Interviewer: The target is a halobacterial output domain-containing protein from Actinomycetes, possibly a single domain of it: MIPPTWTAVHRDDDNELLGYLAPTADDGPHVVPTTVFGYHLADPSHVSDAVEVLESTGLSYLADRWELTIDSHPEPITVQIVEASPGYVTVQSIDYGYAGGYGTCFTLETPTDDCLQRR

The starting nanobody, numbered sequentially, is: EVQLVESGGGLVQPGGSLTLSCAASGSTGNINLMAWYRQAPGKKRELVAGITSKGTLLYMDSVKGRFTISRDNAKNSVYLQMNSLRAEDTAVYYCTALQSTPDGLGNIDYWGQGTLVTVSS

Modelled complex:
Amino acid sequence: MIPPTWTAVHRDDDNELLGYLAPTADDGPHVVPTTVFGYHLADPSHVSDAVEVLESTGLSYLADRWELTIDSHPEPITVQIVEASPGYVTVQSIDYGYAGGYGTCFTLETPTDDCLQRR
Amino acid sequence: EVQLVESGGGLVQPGGSLTLSCAASGSTGNINLMAWYRQAPGKKRELVAGITSKGTLLYMDSVKGRFTISRDNAKNSVYLQMNSLRAEDTAVYYCTALQSTPDGLGNIDYWGQGTLVTVSS
Repeated sequence: MIPPTWTAVHRDDDNELLGYLAPTADDGPHVVPTTVFGYHLADPSHVSDAVEVLESTGLSYLADRWELTIDSHPEPITVQIVEASPGYVTVQSIDYGYAGGYGTCFTLETPTDDCLQRR
Repeated sequence: EVQLVESGGGLVQPGGSLTLSCAASGSTGNINLMAWYRQAPGKKRELVAGITSKGTLLYMDSVKGRFTISRDNAKNSVYLQMNSLRAEDTAVYYCTALQSTPDGLGNIDYWGQGTLVTVSS
């Protein structure tokens, strides 16, 4: 579940959710821009700079290839994002080397931890 | 310099509504972001809602669907419509503005005095 204190960022013209601003641990002025599933897109910065990262990135990362690490498999699995919803992201294996098979889906709670990494 | 004057705070029942207003005056060119923060005693300051000069909208996830930010560029004003208010919304609300320096490499933060919103349980 995306924390209730994170700030959702929406593009005005189509109301598209671009991602979130995650507050830092201290009470400082900096936030972390994240994908719609909570993956950190950049280091902490002032709100206006973090919004600019989300504005310039859009949703382009949804078409990227990602690496998924799971406890039952020793090497990262190449996956694509197939669904992103407020509490969960679903990825699908596109890895012919994965013994669980090409096309296997995994559902991850958001914000995702370091098990999902941008390739 | 920029001055921000908030109004609209007060006491309201749970489920009620309030509209906060903030008027910016002074040297208001190059304001790129206007936003509302809130802070309750003993809690961290929270970014509640914001609107950029490009129209990008920011909402803290817990207020999404209940609060609406809007801007009147002719009046250099922003408004926060707060509906379905809850006890957890009780806080001092601060209007803020972020102004780019003339060279575009830095920013200046301005803060209003704050307006108290109390939602009785």

Designer: All structures and binding effects here are computed predictions, not laboratory measurements.

Interviewer: The first trial makes Gly55His and Leu58Phe in the binder's CDR2. Gly55 grazes target Asp12, and Leu58 rests against target Thr7 and Val51. How does the variant bind compared with the start?

Designer: More weakly, by prediction, so the start remains the working design. His55 makes a backbone hydrogen bond with target Asp12, and Phe58 adds target Val9 and Val47. However, binder Lys54 loses its salt bridge to target Glu55, which may outweigh those gains.

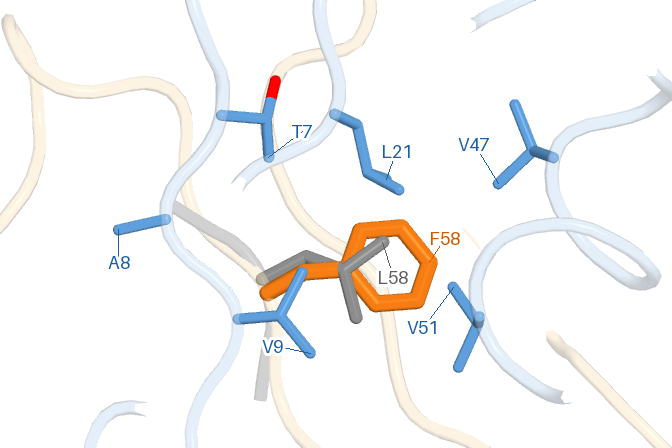
Leu58Phe near target Thr7, Val9, Val47 and Val51, with the old side chain gray, the new one orange and target residues blue. Dashes in these pictures mark polar contacts in a single prediction; the discussion ignores those that don't recur across predictions.

Interviewer: Binder Thr56 touches target Val51 and hydrogen-bonds to Glu55, while Asp109 in CDR3 hydrogen-bonds to target His46. Do Thr56Ile and Asp109Leu hurt binding?

Designer: Yes, predicted binding suffers badly, and no reliable pose emerges. Neither hydrophobic side chain can supply those hydrogen bonds, a plausible cause.

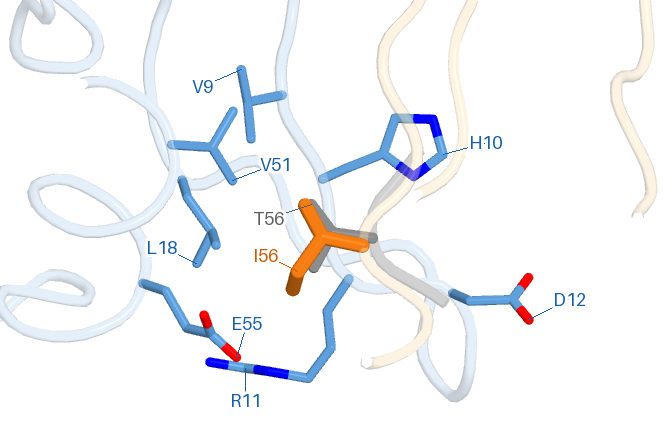
Thr56Ile beside target Val51 and Glu55.

Interviewer: Leu58Tyr and Asp109Phe put rings where the binder meets target Thr7, Val51 and His46. Would that be a step backward?

Designer: Yes, a large one in the prediction. The binder cannot be placed with confidence, so crowding at 58 and a lost hydrogen bond at 109 are only guesses.

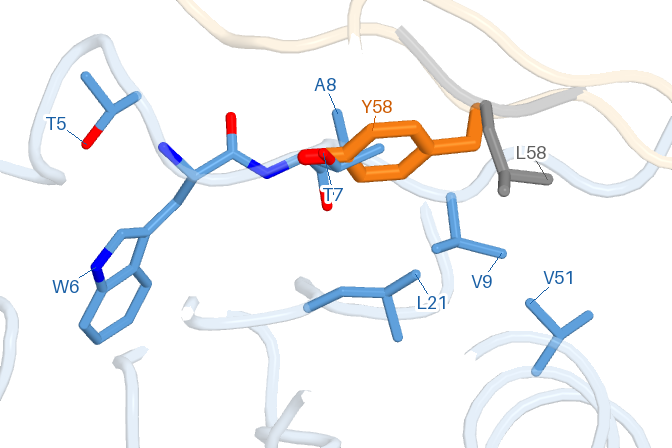
Leu58Tyr, laid onto the earlier design's pose, near target Thr7, Leu21 and Val51.

Interviewer: Binder Leu57 pairs its backbone with target His10, next to Leu58 on target Thr7 and Val51. Does the variant with Leu57Asn and Leu58Asp bind less well?

Designer: Yes, it is expected to bind far less well, and its pose is uncertain. Pressing a charge against a largely nonpolar patch is probably costly, because aspartate must shed water with little compensation.

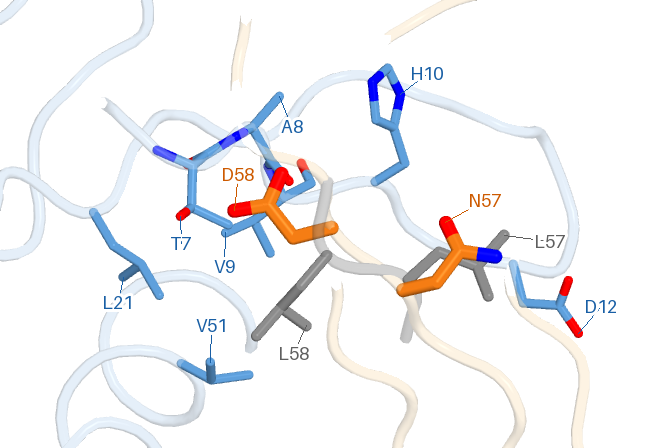
Leu57Asn and Leu58Asp, laid onto the earlier design's pose, near target Thr7, His10 and Val51.

Interviewer: Leu33 in CDR1 touches target Val47, and binder Tyr59 pairs its backbone with target Ala8. How does binding compare after Leu33Ile and Tyr59Ile?

Designer: It is predicted to be far tighter, and this becomes the working design. Ile33 reaches target Val47, Ser48 and Val51, while Ile59 keeps the backbone bond. Binder Leu58 shifts from target Thr7 to Val9 and Leu21, and binder Leu47 gains a backbone hydrogen bond to target Thr7. The surfaces may fit more closely, though neither mutation can be credited alone.

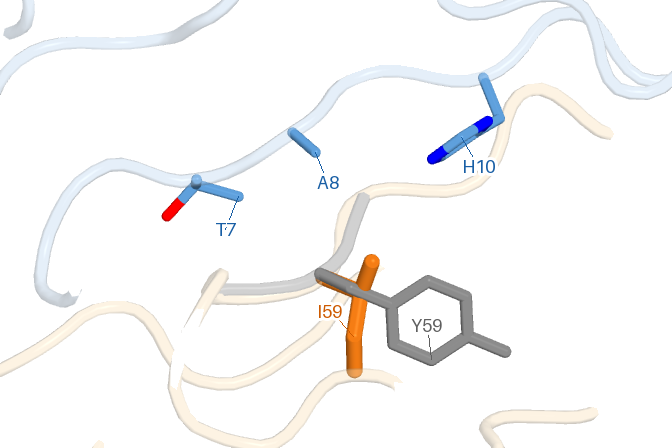
Tyr59Ile beside target Thr7, Ala8 and His10.

Interviewer: Leu57Met and Leu58Ile change the binder's backbone partner for target His10 and its contact with target Val9, Leu21 and Val51. Do they hurt?

Designer: Yes, computed binding falls sharply, leaving no trustworthy pose. Both replacements are hydrophobic, which suggests that shape matters too: isoleucine branches nearer the backbone than leucine does.

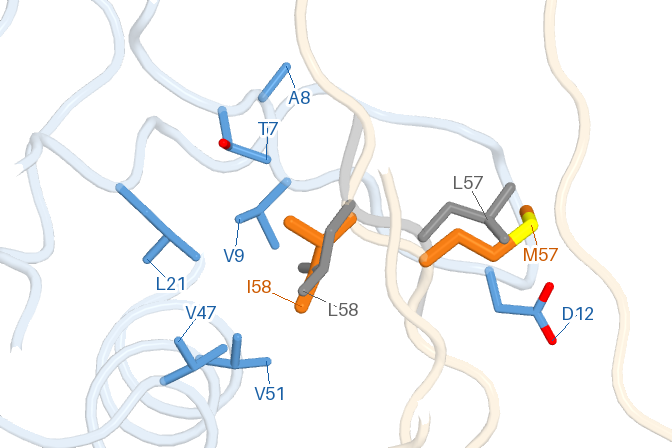
Leu57Met and Leu58Ile near target Val9, Asp12, Leu21 and Val51.

Interviewer: Asn32 in CDR1 has no steady contact, and Asn107 in CDR3 only brushes target His46, Ser48 and Asp49. Would Asn32Leu with Asn107Gln set the binder back?

Designer: No, the prediction is more like standing still, and neither is kept. Leu32 just reaches target Ser48, and Gln107 skims the same three residues as before, apparently too lightly to matter.

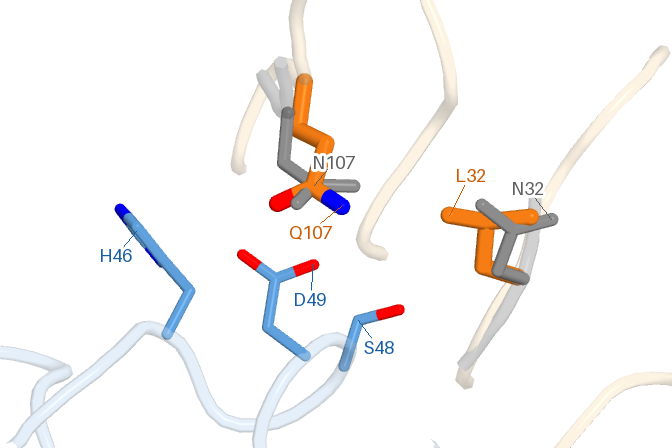
Asn32Leu and Asn107Gln near target His46, Ser48 and Asp49.

Interviewer: Lys54Asn replaces the binder's salt-bridge partner for target Glu55, and Asn107Phe replaces that lightly engaged asparagine. Does this variant bind less well?

Designer: Yes, far less well, as modelled. Phe107 lies against target His46, but Asn54 hardly reaches target Glu55, and two hydrogen bonds from the binder's framework disappear. The ring seemingly cannot repay the lost polar contacts.

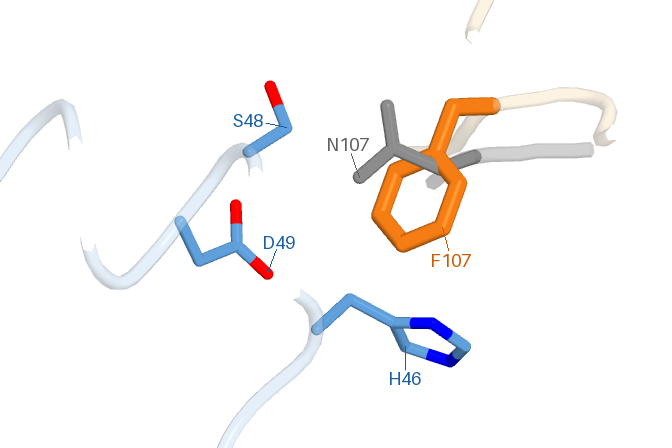
Asn107Phe beside target His46, Ser48 and Asp49.

Interviewer: In the working design, Gly55 grazes target Asp12, and Asp109 only brushes target Pro29 and His46. How does the binder fare with Gly55Thr and Asp109His?

Designer: It is predicted to bind much more weakly. Thr55 presses on target Asp12, His109 slips away from target His46, and the salt bridge to target Glu55 breaks. Losing glycine's flexibility or aspartate's charge could each contribute.

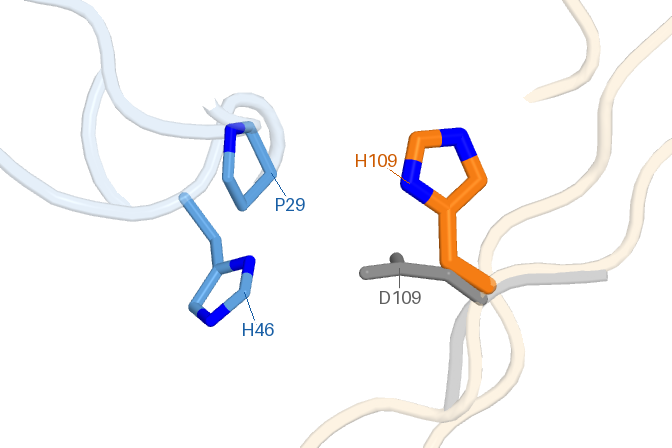
Asp109His near target Pro29 and His46.

Interviewer: Binder Ile33 contacts target Val47, Ser48 and Val51, and Leu98 in CDR3 shares the first two. Do Ile33Leu and Leu98Asp harm binding?

Designer: No, they are predicted to help, and both enter the working design. The restored Leu33 touches only target Val47, Asp98 hydrogen-bonds to target Ser48, and binder Leu58 regains target Thr7. A polar partner may suit the serine's hydroxyl, and Ile33 is evidently dispensable in this setting.

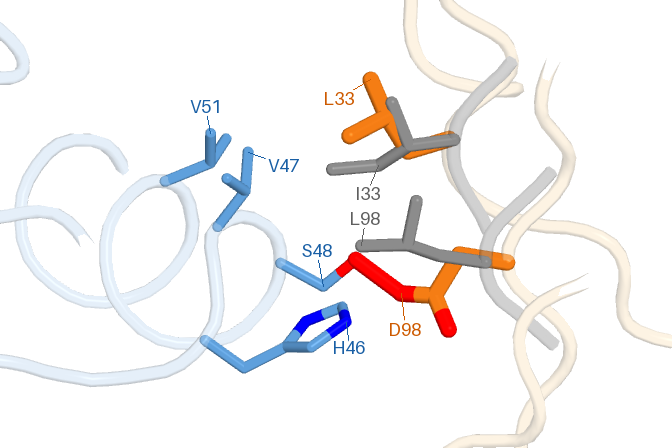
Ile33Leu and Leu98Asp near target His46, Val47, Ser48 and Val51.

Interviewer: Binder Leu58 now touches target Thr7, Val9, Leu21 and Val51, while Asn107 still skims target His46, Ser48 and Asp49. Would Leu58Ile with Asn107Gly be a step backward?

Designer: Yes, modelled binding worsens greatly. Ile58 loses target Val9, Gly107 makes no lasting contact, and binder Ser62 loses a hydrogen bond to target Pro4. Poorer packing and a floppier CDR3 are both possible causes.

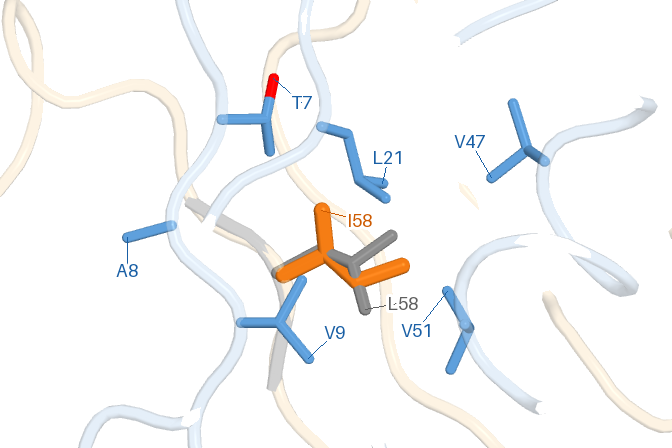
Leu58Ile among target Thr7, Val9, Leu21 and Val51.

Interviewer: Binder Ile59 pairs with the backbone of target Ala8, and binder Asp98 bonds to target Ser48. Does a variant with Ile59Val and Asp98Thr bind less well?

Designer: No, about as well by prediction, and the working design stays. Val59 keeps the backbone bond. Thr98 leans on target His46 instead of bonding to Ser48, while binder Asn107 gains a hydrogen bond to target Asp49, so the changes may cancel.

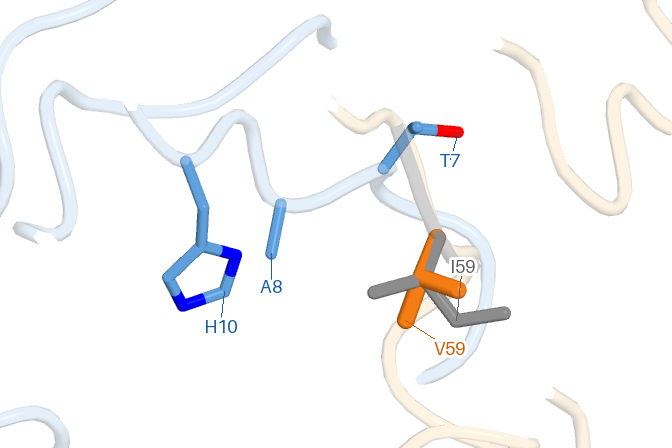
Ile59Val beside target Thr7, Ala8 and His10.

Interviewer: Binder Gly55 lightly touches target His10 and Asp12, and binder Leu57 pairs with that histidine's backbone. How does binding compare with Gly55His and Leu57Tyr?

Designer: It is computed to be weaker. His55 settles against target Asp12 and Tyr57 against target His10, but binder Lys54 again loses its salt bridge. Glycine may permit a loop shape that aims the lysine at its partner.

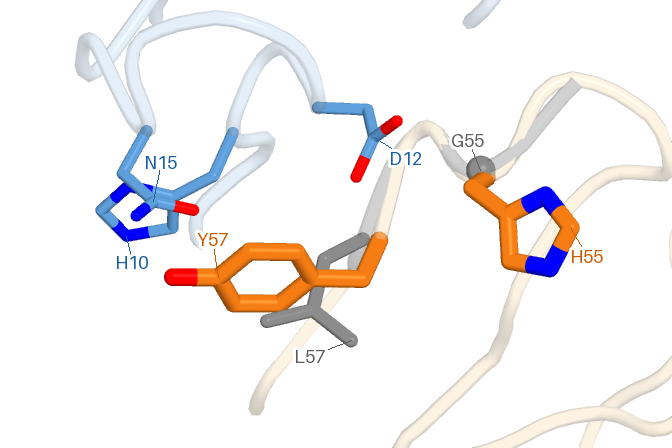
Gly55His and Leu57Tyr near target His10, Asp12 and Asn15.

Interviewer: Thr52 in CDR2 scarcely meets target Val51 and Glu55, and binder Asn107 remains loose by target His46, Ser48 and Asp49. Do Thr52Ile and Asn107Trp hurt?

Designer: No, they improve predicted binding and join the working design. Ile52 packs against target Val51. Trp107 covers target His46 and Ser48 and hydrogen-bonds to Asp49, while binder Asn32 gains a bond to target Ser48. Tryptophan offers both a broad ring and a hydrogen-bond donor, which may suit this patch, though Ile52 could share the credit.

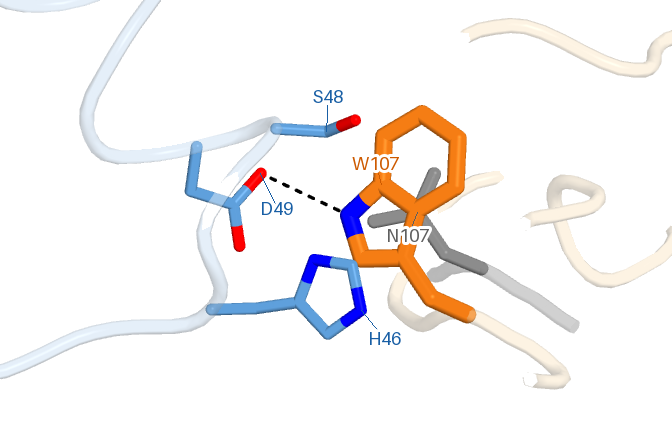
Asn107Trp beside target His46, Ser48 and Asp49.

Interviewer: Binder Leu33 rests on target Val47, and binder Gly55 grazes target Asp12. Would Leu33Thr with Gly55Lys lose ground?

Designer: Yes, expected binding worsens. Thr33 hydrogen-bonds to target Ser48, and Lys55 pairs its backbone with target Asp12. Those bonds probably fail to offset losing the leucine's packing and the salt bridge to target Glu55.

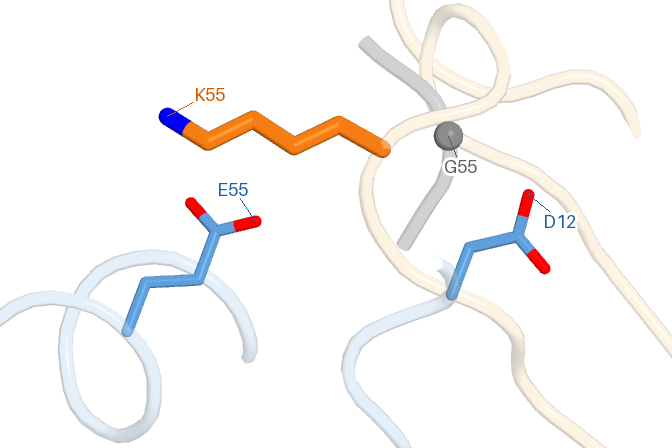
Gly55Lys near target Asp12 and Glu55.

Interviewer: Now Gly55Lys, beside target Asp12, comes with Trp107Glu, which replaces the ring on target His46, Ser48 and Asp49. How does this variant bind?

Designer: Far more weakly than the working design, the prediction says. Lys55 bonds to target Asp12 as before, and the salt bridge goes again. Glu107 keeps only target His46, and repulsion from target Asp49 may deepen the loss.

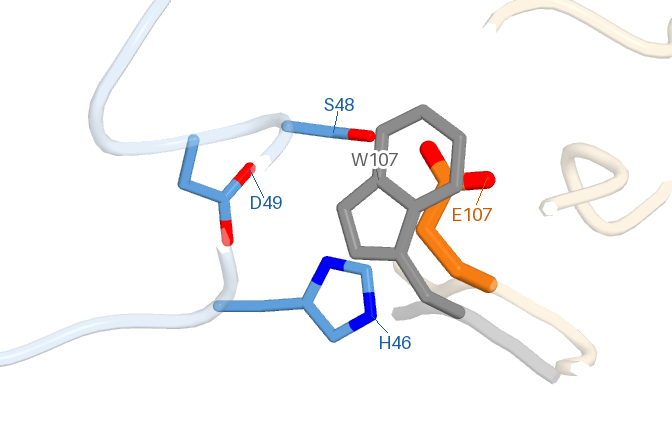
Trp107Glu beside target His46, Ser48 and Asp49.

Interviewer: Binder Leu58 contacts target Thr7, Leu21 and Val51, while binder Asp109 touches target Pro29 and hydrogen-bonds to His46. Do Leu58Val and Asp109Lys hurt binding?

Designer: Yes, severely in the prediction, with no dependable pose to inspect. Valine may be too short for its patch, and lysine reverses a charge that seems to suit target His46.

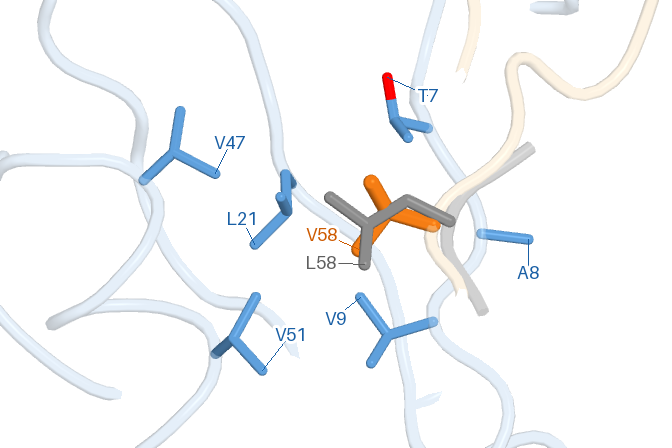
Leu58Val among target Thr7, Leu21 and Val51.

Interviewer: Leu58Ile changes that same leucine, and Trp107Leu changes the ring spanning target His46, Ser48 and Asp49. Would the pair be a step backward?

Designer: Yes, computed binding declines. Ile58 trades target Val51 for Val9, and Leu107 holds only target His46. Hydrophobicity alone probably cannot replace tryptophan's reach and hydrogen bond, although Ile58 may also cost something.

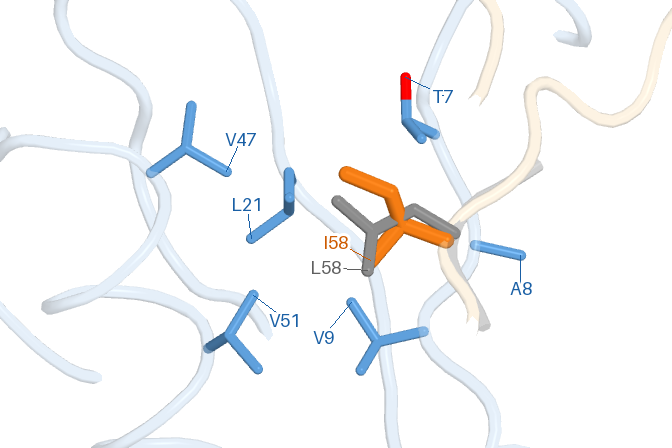
Leu58Ile near target Thr7, Val9, Leu21 and Val51.

Interviewer: Binder Thr56 hydrogen-bonds to target Glu55, and binder Asp98 touches target His46 and bonds to Ser48. Does the variant with Thr56Pro and Asp98Gly bind less well?

Designer: Yes, it is predicted to bind far less well. Pro56 contacts target Val51 and Glu55 but cannot donate a hydrogen bond, and binder Lys54 loses its salt bridge. Gly98 hardly reaches target His46. Giving up polar contacts in two loops likely explains the drop.

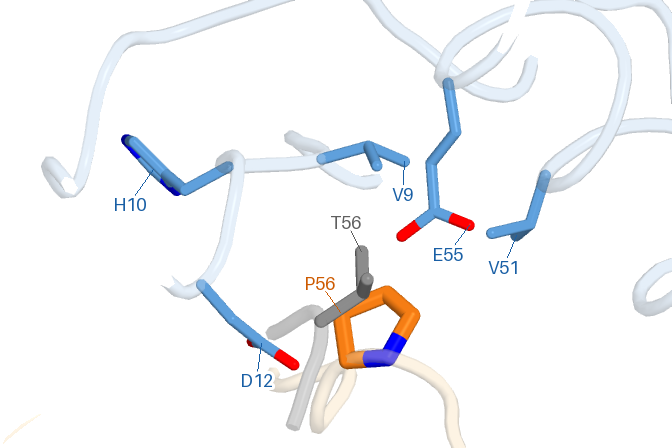
Thr56Pro beside target Val51 and Glu55.

Interviewer: Which design comes out best overall?

Designer: The one carrying Thr52Ile, Tyr59Ile, Leu98Asp and Asn107Trp. Its modelled interface is confident, and it is predicted to bind far better than the start: EVQLVESGGGLVQPGGSLTLSCAASGSTGNINLMAWYRQAPGKKRELVAGIISKGTLLIMDSVKGRFTISRDNAKNSVYLQMNSLRAEDTAVYYCTADQSTPDGLGWIDYWGQGTLVTVSS

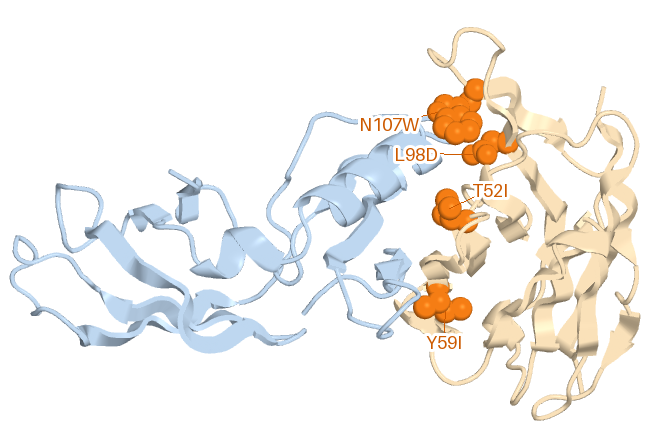
The whole final complex, with the target pale blue, the binder pale orange and side chains that differ from the start as orange spheres.

Interviewer: What does this target want from a binder?

Designer: The predictions favor backbone pairing from binder positions 57, 59, 61 and 62 to target His10, Ala8, Trp6 and Pro4. Alongside it they favor aliphatic side chains: leucine at 58 against target Thr7, Leu21 and Val51, isoleucine at 52 on target Val51, leucines at 33 and 47 on target Val47, and isoleucine or valine at 59.

For target Glu55, they favor binder Lys54 and Thr56 with glycine between them. Around target His46, Ser48 and Asp49, they favor binder Trp107, Asp109 and a small polar residue, aspartate or threonine, at 98.

They argue against replacing binder Leu58, Gly55 or Asp109. Every variant that does so fares worse, and every replacement of Gly55 costs the neighboring salt bridge despite adding contacts. Since the mutations all come in pairs, these preferences for single positions remain inferences.